# Substitutions in a minibinder against the Spizellomyces four-helix bundle copper-binding protein

The target was the four-helix bundle copper-binding protein from Spizellomyces.

Target sequence: MMDAKFRMKHSNSLAQCMLTCEECANRAIEENMDCYGHCKACAELCNVTMRLMSVNSMHAGETAAICAKACDHCAEMCASHKTDHCQTCAQSCREASAACRDIQAAYEKMGKK

Starting binder sequence: MKTDEEVEEEILEEVKEALRRLSEEERAADSPEKRREVWRKEAAVFLRFAERFLELLREVRKRR

Structure prediction before any mutation:
């Protein structure tokens, strides 16, 4: 069910992931380019997904599926680092991935019986 | 002139094709190092996709 409460809950998860990924990317500039790229991609896709969902775009479901994959990869890359900010980012990405999959499923129900 | 919705759909189709090809590379990867290389390529595709969409959304607002 895609009501305002659903959109707010999942947007909050995506917003938190976006912020932690930006912090992780800024700190990873000096550490590892592969980690940086994953964090930037995840943060930007969380942003796009939130914007598309807020206007009920027909593309929000497919974008959420792409975002979930990016979040899964970012979570795995960040989890391999023992610093607190990487561990925090990894957890936020796992939560965002779950939110993205819920969004994808909700849009599939609206487009299918 | 294409509508915003048509441009969005074209961007999505390009990204989906690129990800499909990388998924084939991922299935062919026989080591963690090769898999991480595929994921690095995927991250670049994800970022380009996000940048294109955000740019489009900014251009739509500017036309208001």
């Amino acid at each position: 069910m895609m009501d305002a409460k659903f959109r707010m809950k999942h947007s909050n998860s995506l917003a938190q992931c976006m912020l932690t990924c930006e912090e992780c990317a800024n700190r990873a500039i000096e550490e590892n380019m592969d980690c940086y790229g994953h964090c930037k991609a995840c943060a930007e896709l969380c942003n796009v997904t939130m914007r598309l969902m807020s206007v009920n775009s027909m593309h929000a479901g497919e974008t959420a599926a792409i975002c979930a994959k990016a979040c899964d990869h970012c979570a795995e890359m960040c989890a391999s680092h023992k610093t607190d900010h990487c561990q925090t980012c990894a957890q936020s990405c796992r939560e965002a991935s779950a939110a993205c999959r819920d969004i994808q499923a909700a849009y599939e129900k609206m487009g299918k019986k | 002139m294409k509508t915003d919705e048509e441009v969005e759909e074209e961007i999505l189709e390009e990204v989906k094709e690129a990800l499909r090809r990388l998924s084939e590379e991922e299935r062919a990867a026989d080591s963690p190092e090769k898999r991480r290389e595929v994921w690095r390529k995927e991250a670049a595709v994800f970022l380009r996709f996000a940048e294109r969409f955000l740019e489009l959304l900014r251009e739509v607002r500017k036309r208001r």

All structures and binding effects described here came from computation rather than measurement.

## Arg40 to Ala and Phe53 to Met

On binder helix 2, Arg40 grazed target His38, while Phe53 lay against target Val48 and Leu52. With these substitutions, predicted affinity rose, and the variant became the reference.

Ala40 and Met53 kept the same partners. Elsewhere, binder Arg36 reached target Met77, binder Glu8 hydrogen-bonded to target Ser57, and the hydrogen bond to target His73 passed from binder Glu42 to Trp39. A flexible methionine may have let the helices settle differently, but neither substitution could be credited alone.

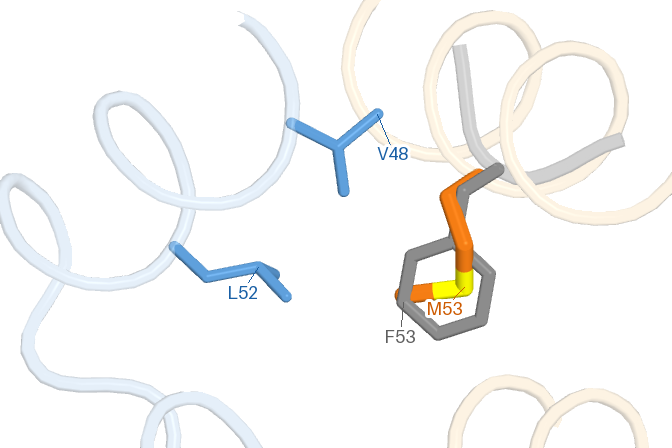
Phe53 to Met, with the old side chain in gray, the new one in orange, and target Val48 and Leu52 in blue. These views use one predicted model apiece and draw its polar contacts as dashes; only those that persist from model to model count as bonds in the text.

## Ala40 to Glu and Phe46 to Arg

Binder Ala40 only skimmed target His38, whereas Phe46, midway along helix 2, nestled among target Ala41, Leu45, Ile66, Lys69 and Ala70. The computed call was far worse.

No reliable bound arrangement emerged. Putting a charge into that largely nonpolar pocket was the likelier cause, although Glu40 may have contributed.

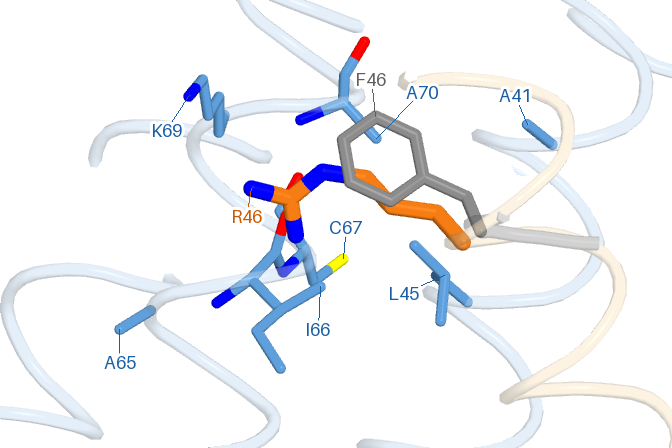
Phe46 to Arg, overlaid on the earlier pose, with target Ala41, Leu45, Ile66, Lys69 and Ala70.

## Glu9 to Leu and Leu54 to Val

Glu9 on binder helix 1 brushed target His59, and Leu54 on helix 2 rested on target Val48. For this pair, the predicted binding verdict was unfavorable.

Leu9 settled against target His59, which lost its hydrogen bond to binder Glu8 and gained a backbone one with Glu5. Val54 scarcely reached target Asn47, Val48 and Arg51. Valine was plausibly too short, though the rearrangement around His59 could also have mattered.

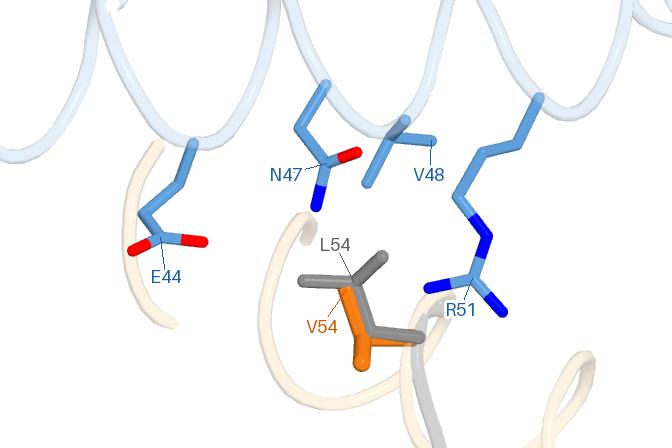
Leu54 to Val, with target Glu44, Asn47, Val48 and Arg51.

## Ala40 to Met and Phe46 to His

Binder Ala40 sat at the margin by target His38, and binder Phe46 filled the pocket around target Leu45 and Ile66. Against the reference, predicted binding was far weaker.

The binder could not be placed with confidence. Histidine is aromatic but smaller and more polar than phenylalanine, so a ring alone may not satisfy this pocket. The effect of Met40 could not be separated out.

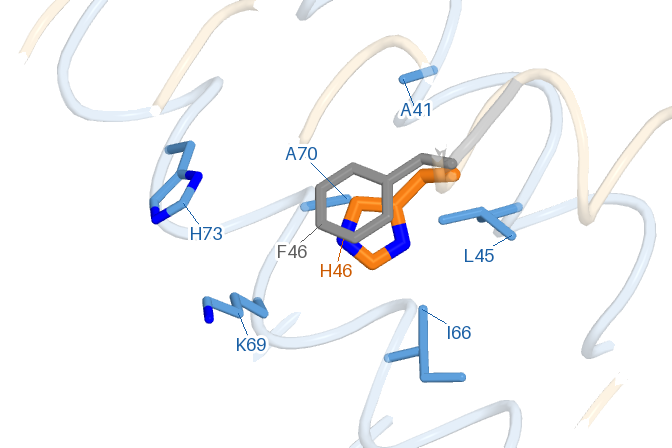
Phe46 to His, overlaid on the earlier pose, with target Ala41, Leu45, Ile66, Lys69 and Ala70.

## Phe49 to Tyr and Arg61 to Glu

On binder helix 2, Phe49 contacted target Leu45, Thr63 and Ile66, and Arg61 lay near another positive charge, target Arg51. With both replaced, predicted affinity held about steady, and the reference stayed.

Tyr49 kept the ring's contacts and hydrogen-bonded to Thr63, while Glu61 formed a salt bridge with Arg51. These polar contacts may merely have repaid the cost of shedding water, or one substitution may have offset the other.

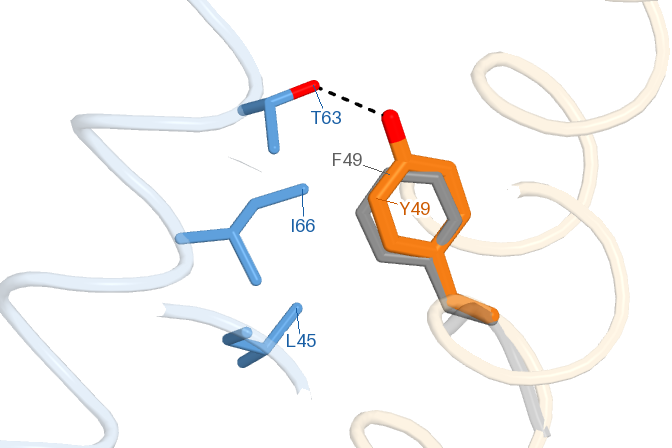
Phe49 to Tyr, with target Leu45, Thr63 and Ile66.

## Glu42 to Met

Glu42 on binder helix 2 formed a salt bridge with target Lys69. The prediction called this substitution better, and Met42 joined Ala40 and Met53 in the new reference.

Methionine gave up the salt bridge and lay against target His73. An exposed ion pair often contributes little because water competes for both charges, so covering the histidine ring was probably worth more.

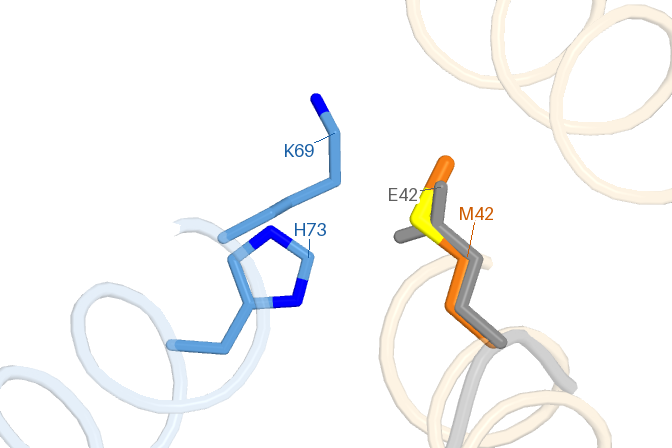
Glu42 to Met, with target Lys69 and His73.

## Phe49 to Tyr

Binder Phe49, seated against target Leu45, Thr63 and Ile66, was now changed on its own. Here the computed verdict on binding was strongly unfavorable.

The complex had no dependable geometry. Burying a hydroxyl may have carried a cost that Glu61 had offset in the earlier pair. That variant also had Glu42 rather than Met, however, so the source of the difference remained uncertain.

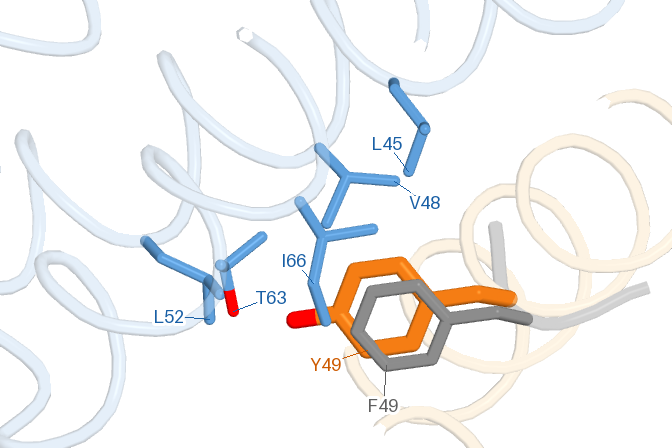
Phe49 to Tyr, overlaid on the earlier pose, with target Leu45, Val48, Leu52, Thr63 and Ile66.

## Met53 to Tyr

Binder Met53 covered target Val48 and Leu52. Compared with the reference, modelled binding was roughly equivalent, and methionine was retained.

Tyr53 kept both contacts and extended to target Thr63. Binder Glu5 left target Met58 to hydrogen-bond with His59, and binder Glu8 lost its hydrogen bonds to target Ser57 and His59. Position 53 apparently had room for a ring, with no net benefit.

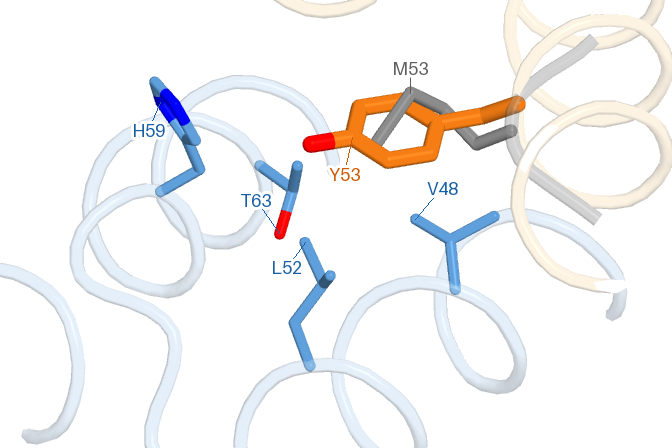
Met53 to Tyr, with target Val48, Leu52, His59 and Thr63.

## Glu5 to Thr and Leu54 to Phe

Glu5, early in binder helix 1, leaned on Met58 in a target loop, and binder Leu54 met target Val48. With these substitutions, predicted affinity fell sharply.

Thr5 made only glancing contact with target His59, while Phe54 spread across target Asn47, Val48 and Arg51. Losing the loop contact or pressing a bulky ring onto polar neighbors could have hurt, but the contacts did not explain so large a drop.

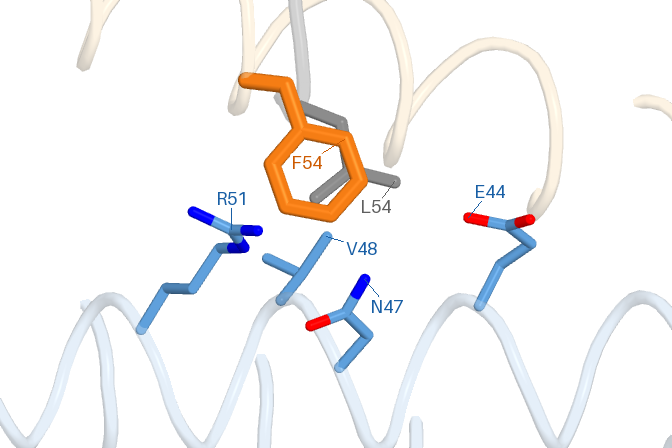
Leu54 to Phe, with target Glu44, Asn47, Val48 and Arg51.

## Leu47 to Val and Ala50 to Ile

On binder helix 2, Leu47 touched target Ala41 and Glu44, and Ala50 fitted against target Glu44 and Leu45. The call from the prediction was far worse.

No convincing complex was obtained. Isoleucine probably needed more room than the closely apposed helices allowed, and shortening residue 47 may have removed useful packing.

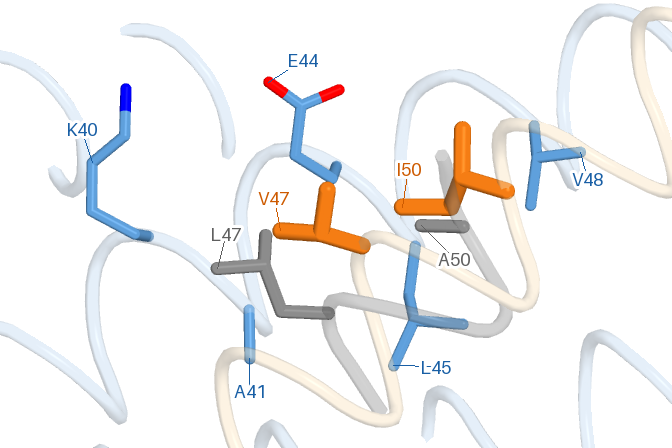
Ala50 to Ile and Leu47 to Val, with target Lys40, Ala41, Glu44, Leu45 and Val48.

## Arg36 to Ile

Arg36, early in binder helix 2, lay along target Met77. For this substitution, the modelled binding verdict was heavily unfavorable.

The binder's position became uncertain. Arginine's long, flexible chain may have reached Met77 where a short, branched one could not, though that contact hardly accounted for the size of the effect.

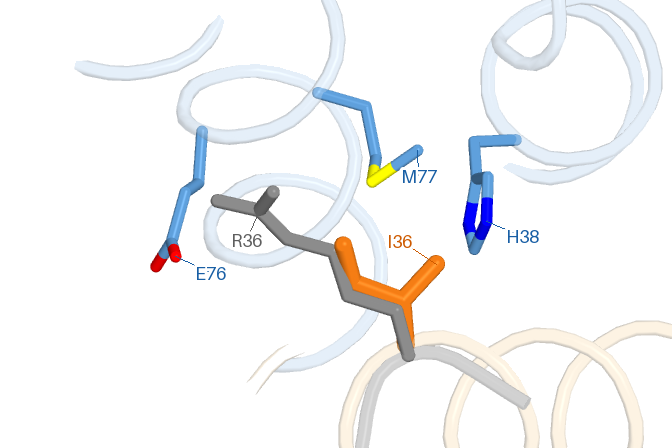
Arg36 to Ile, overlaid on the earlier pose, with target His38, Glu76 and Met77.

## Leu12 to Lys

Leu12 on binder helix 1 was tucked against target His59 and Glu62. Relative to the reference, the variant was predicted to bind far more weakly.

Lys12 formed a salt bridge with Glu62 but left His59, and binder Lys16 lost its own bridge to Glu62. The contacts of binder Glu5 and Glu8 with the target loop also disappeared. The new lysine seemed to displace an existing charge partner while sacrificing leucine's packing.

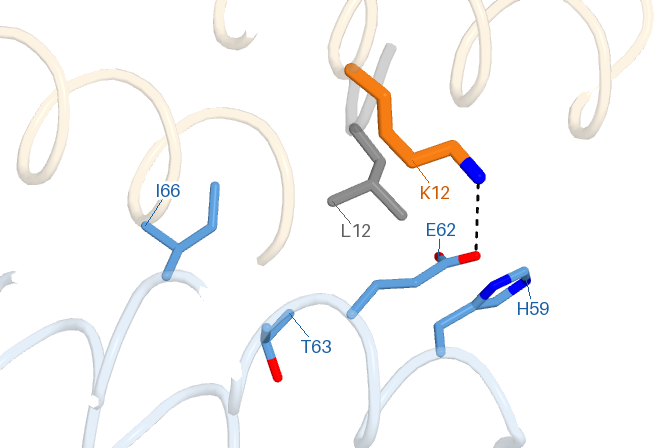
Leu12 to Lys, with target His59, Glu62, Thr63 and Ile66.

## Lys16 to Phe

Lys16 on binder helix 1 supplied the salt bridge to target Glu62. When it was replaced, computed affinity dropped steeply.

Phe16 lay against target Glu62 and Ile66, and binder Glu5 lost touch with target Met58. The ring probably shielded the carboxylate from water while depriving it of a positive partner.

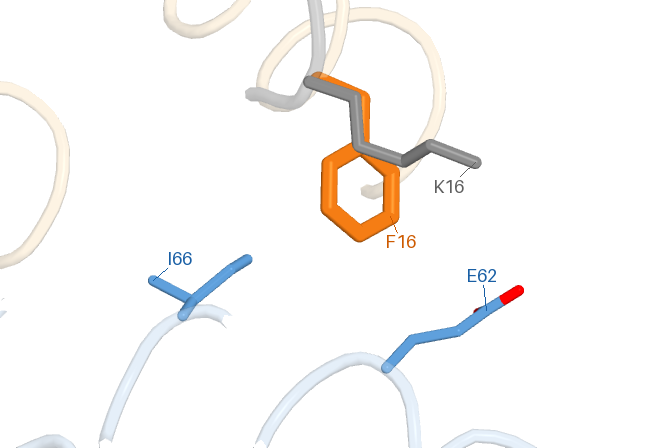
Lys16 to Phe, with target Glu62 and Ile66.

## Ala50 to Ile

Binder Ala50, facing target Glu44 and Leu45, was changed this time with binder Leu47 intact. The predicted result was far worse.

Again there was no trustworthy binding mode. Ile50 was therefore sufficient to disrupt the modelled complex, most likely by wedging binder and target apart.

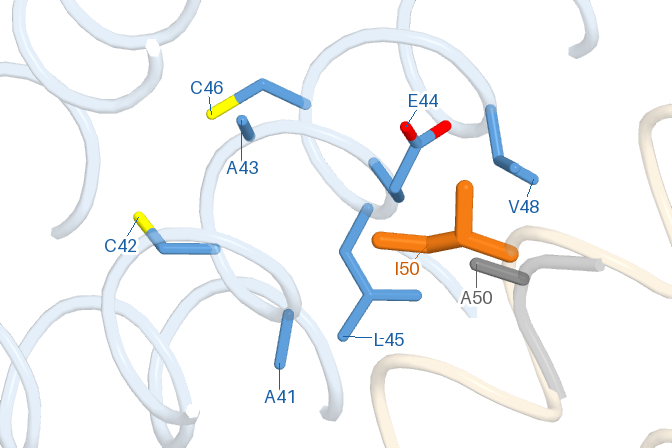
Ala50 to Ile, overlaid on the earlier pose, with target Ala41, Glu44, Leu45 and Val48.

## Ala43 to Leu

Ala43 on binder helix 2 sat against target His38. The verdict on predicted binding was strongly unfavorable.

The binder found no well-defined seat. As at position 50, two turns along the same face, the methyl group probably filled the available space.

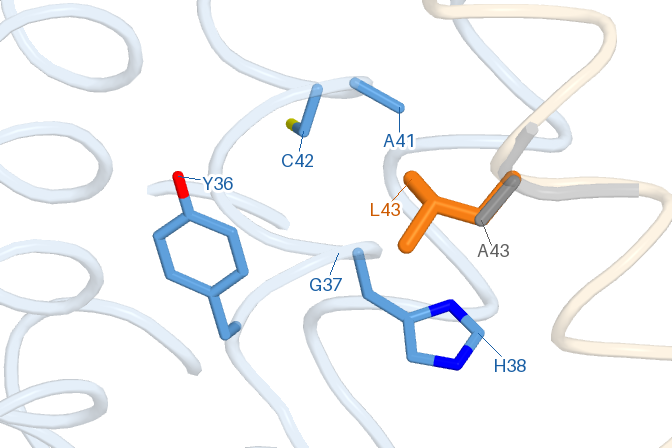
Ala43 to Leu, overlaid on the earlier pose, with target Gly37, His38 and Ala41.

## Val15 to Trp and Ala50 to Lys

Val15 on binder helix 1 just reached target Ile66, and binder Ala50 abutted target Glu44 and Leu45. Set against the reference, expected binding was far weaker.

No credible placement resulted, despite the possibility of pairing lysine with Glu44. This fitted crowding at position 50, although the large tryptophan could have been disruptive too.

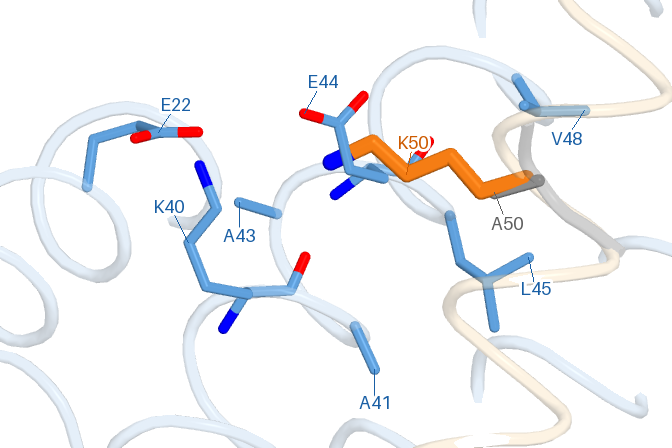
Ala50 to Lys, overlaid on the earlier pose, with target Ala41, Glu44, Leu45 and Val48.

## Leu12 to Phe and Leu54 to Phe

Binder Leu12 contacted target His59 and Glu62, and binder Leu54 contacted target Val48. With both made aromatic, predicted affinity fell.

The rings kept those partners, with Phe12 adding target Ile66 and Phe54 adding target Glu44, Asn47 and Arg51. Binder Glu5 and Glu8, however, let go of the target loop. The extra bulk may have shifted the binder's seating, though neither ring was tested alone.

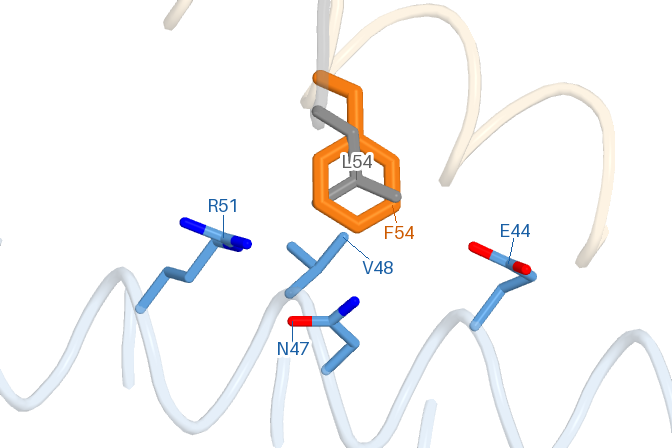
Leu54 to Phe, with target Glu44, Asn47, Val48 and Arg51.

## Glu9 to Asp and Leu19 to Phe

On binder helix 1, Glu9 lightly touched target His59, and Leu19 rested against target Ile66. This pair was computed to bind worse.

Asp9 drew against His59, and Phe19 met target Lys69 instead of Ile66. Binder Val15 closed onto Ile66, while binder Phe46 lost target Ala41. The new ring may have disturbed the central pocket, but a cost from Asp9 could not be excluded.

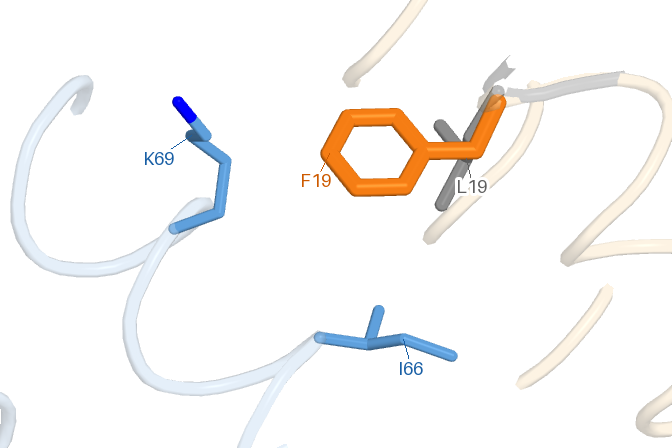
Leu19 to Phe, with target Ile66 and Lys69.

## Glu9 to Asp and Arg35 to Tyr

Binder Glu9 lay at the fringe of target His59, and Arg35 on binder helix 2 formed a salt bridge with target Glu76. For these substitutions, the predicted binding verdict was very unfavorable.

Asp9 hydrogen-bonded to His59, but Tyr35 found no lasting partner. Binder Arg36 abandoned target Met77 for a salt bridge with Asp34, and binder Trp39 picked up target His38. Losing the Glu76 pairing plausibly unsettled this end of the interface, though Asp9 again confounded the comparison.

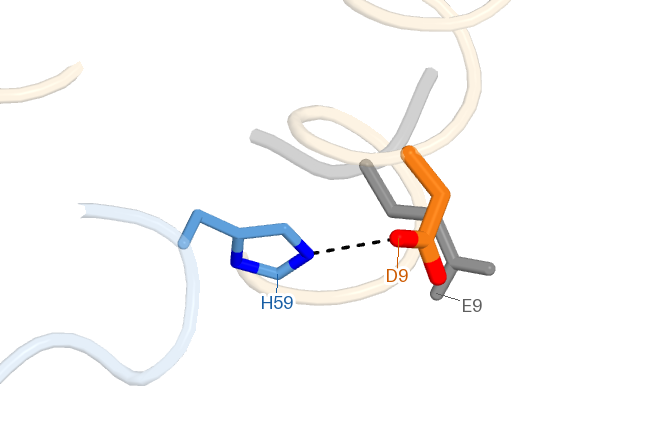
Glu9 to Asp, with target His59.

## The resulting design and what the target favored

The best design carried Arg40 to Ala, Glu42 to Met and Phe53 to Met, and was predicted to bind far better than the starting binder, with a confidently modelled interface.

Final binder sequence: MKTDEEVEEEILEEVKEALRRLSEEERAADSPEKRREVWAKMAAVFLRFAERMLELLREVRKRR

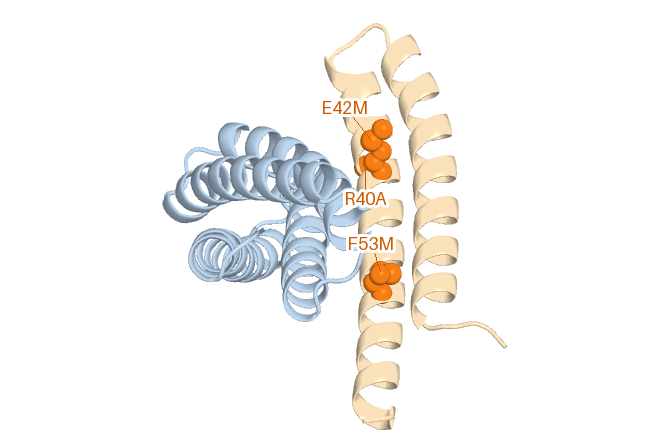
The whole final complex, with the target in pale blue, the binder in pale orange and the side chains changed from the start as orange spheres.

The predictions favored a closely fitted, nonpolar face on binder helix 2. At its center, Phe46 and Phe49 covered the patch around target Leu45 and Ile66, and no variant with a more polar residue at either position improved. Binder positions 43 and 50 favored alanine, apparently for lack of room. Methionine at 42 was preferred to glutamate beside target His73, which the untested binder Trp39 also contacted. Over target Val48 and Leu52, position 53 accepted methionine or tyrosine, while neighboring 54 did best as leucine, although its alternatives came only in paired substitutions.

Around that core, the predictions favored keeping binder Leu12 against target His59, Lys16 paired with target Glu62 and Arg36 along target Met77. Less directly, they supported binder Leu19 against target Ile66 and Arg35 paired with target Glu76. They argued against enlarging the close-set alanines, putting charge or polarity into the central pocket, and adding a competitor for an existing salt bridge. Extra contacts were a poor guide on their own, since larger rings and new polar bonds repeatedly appeared in variants whose predicted binding was no better or was weaker.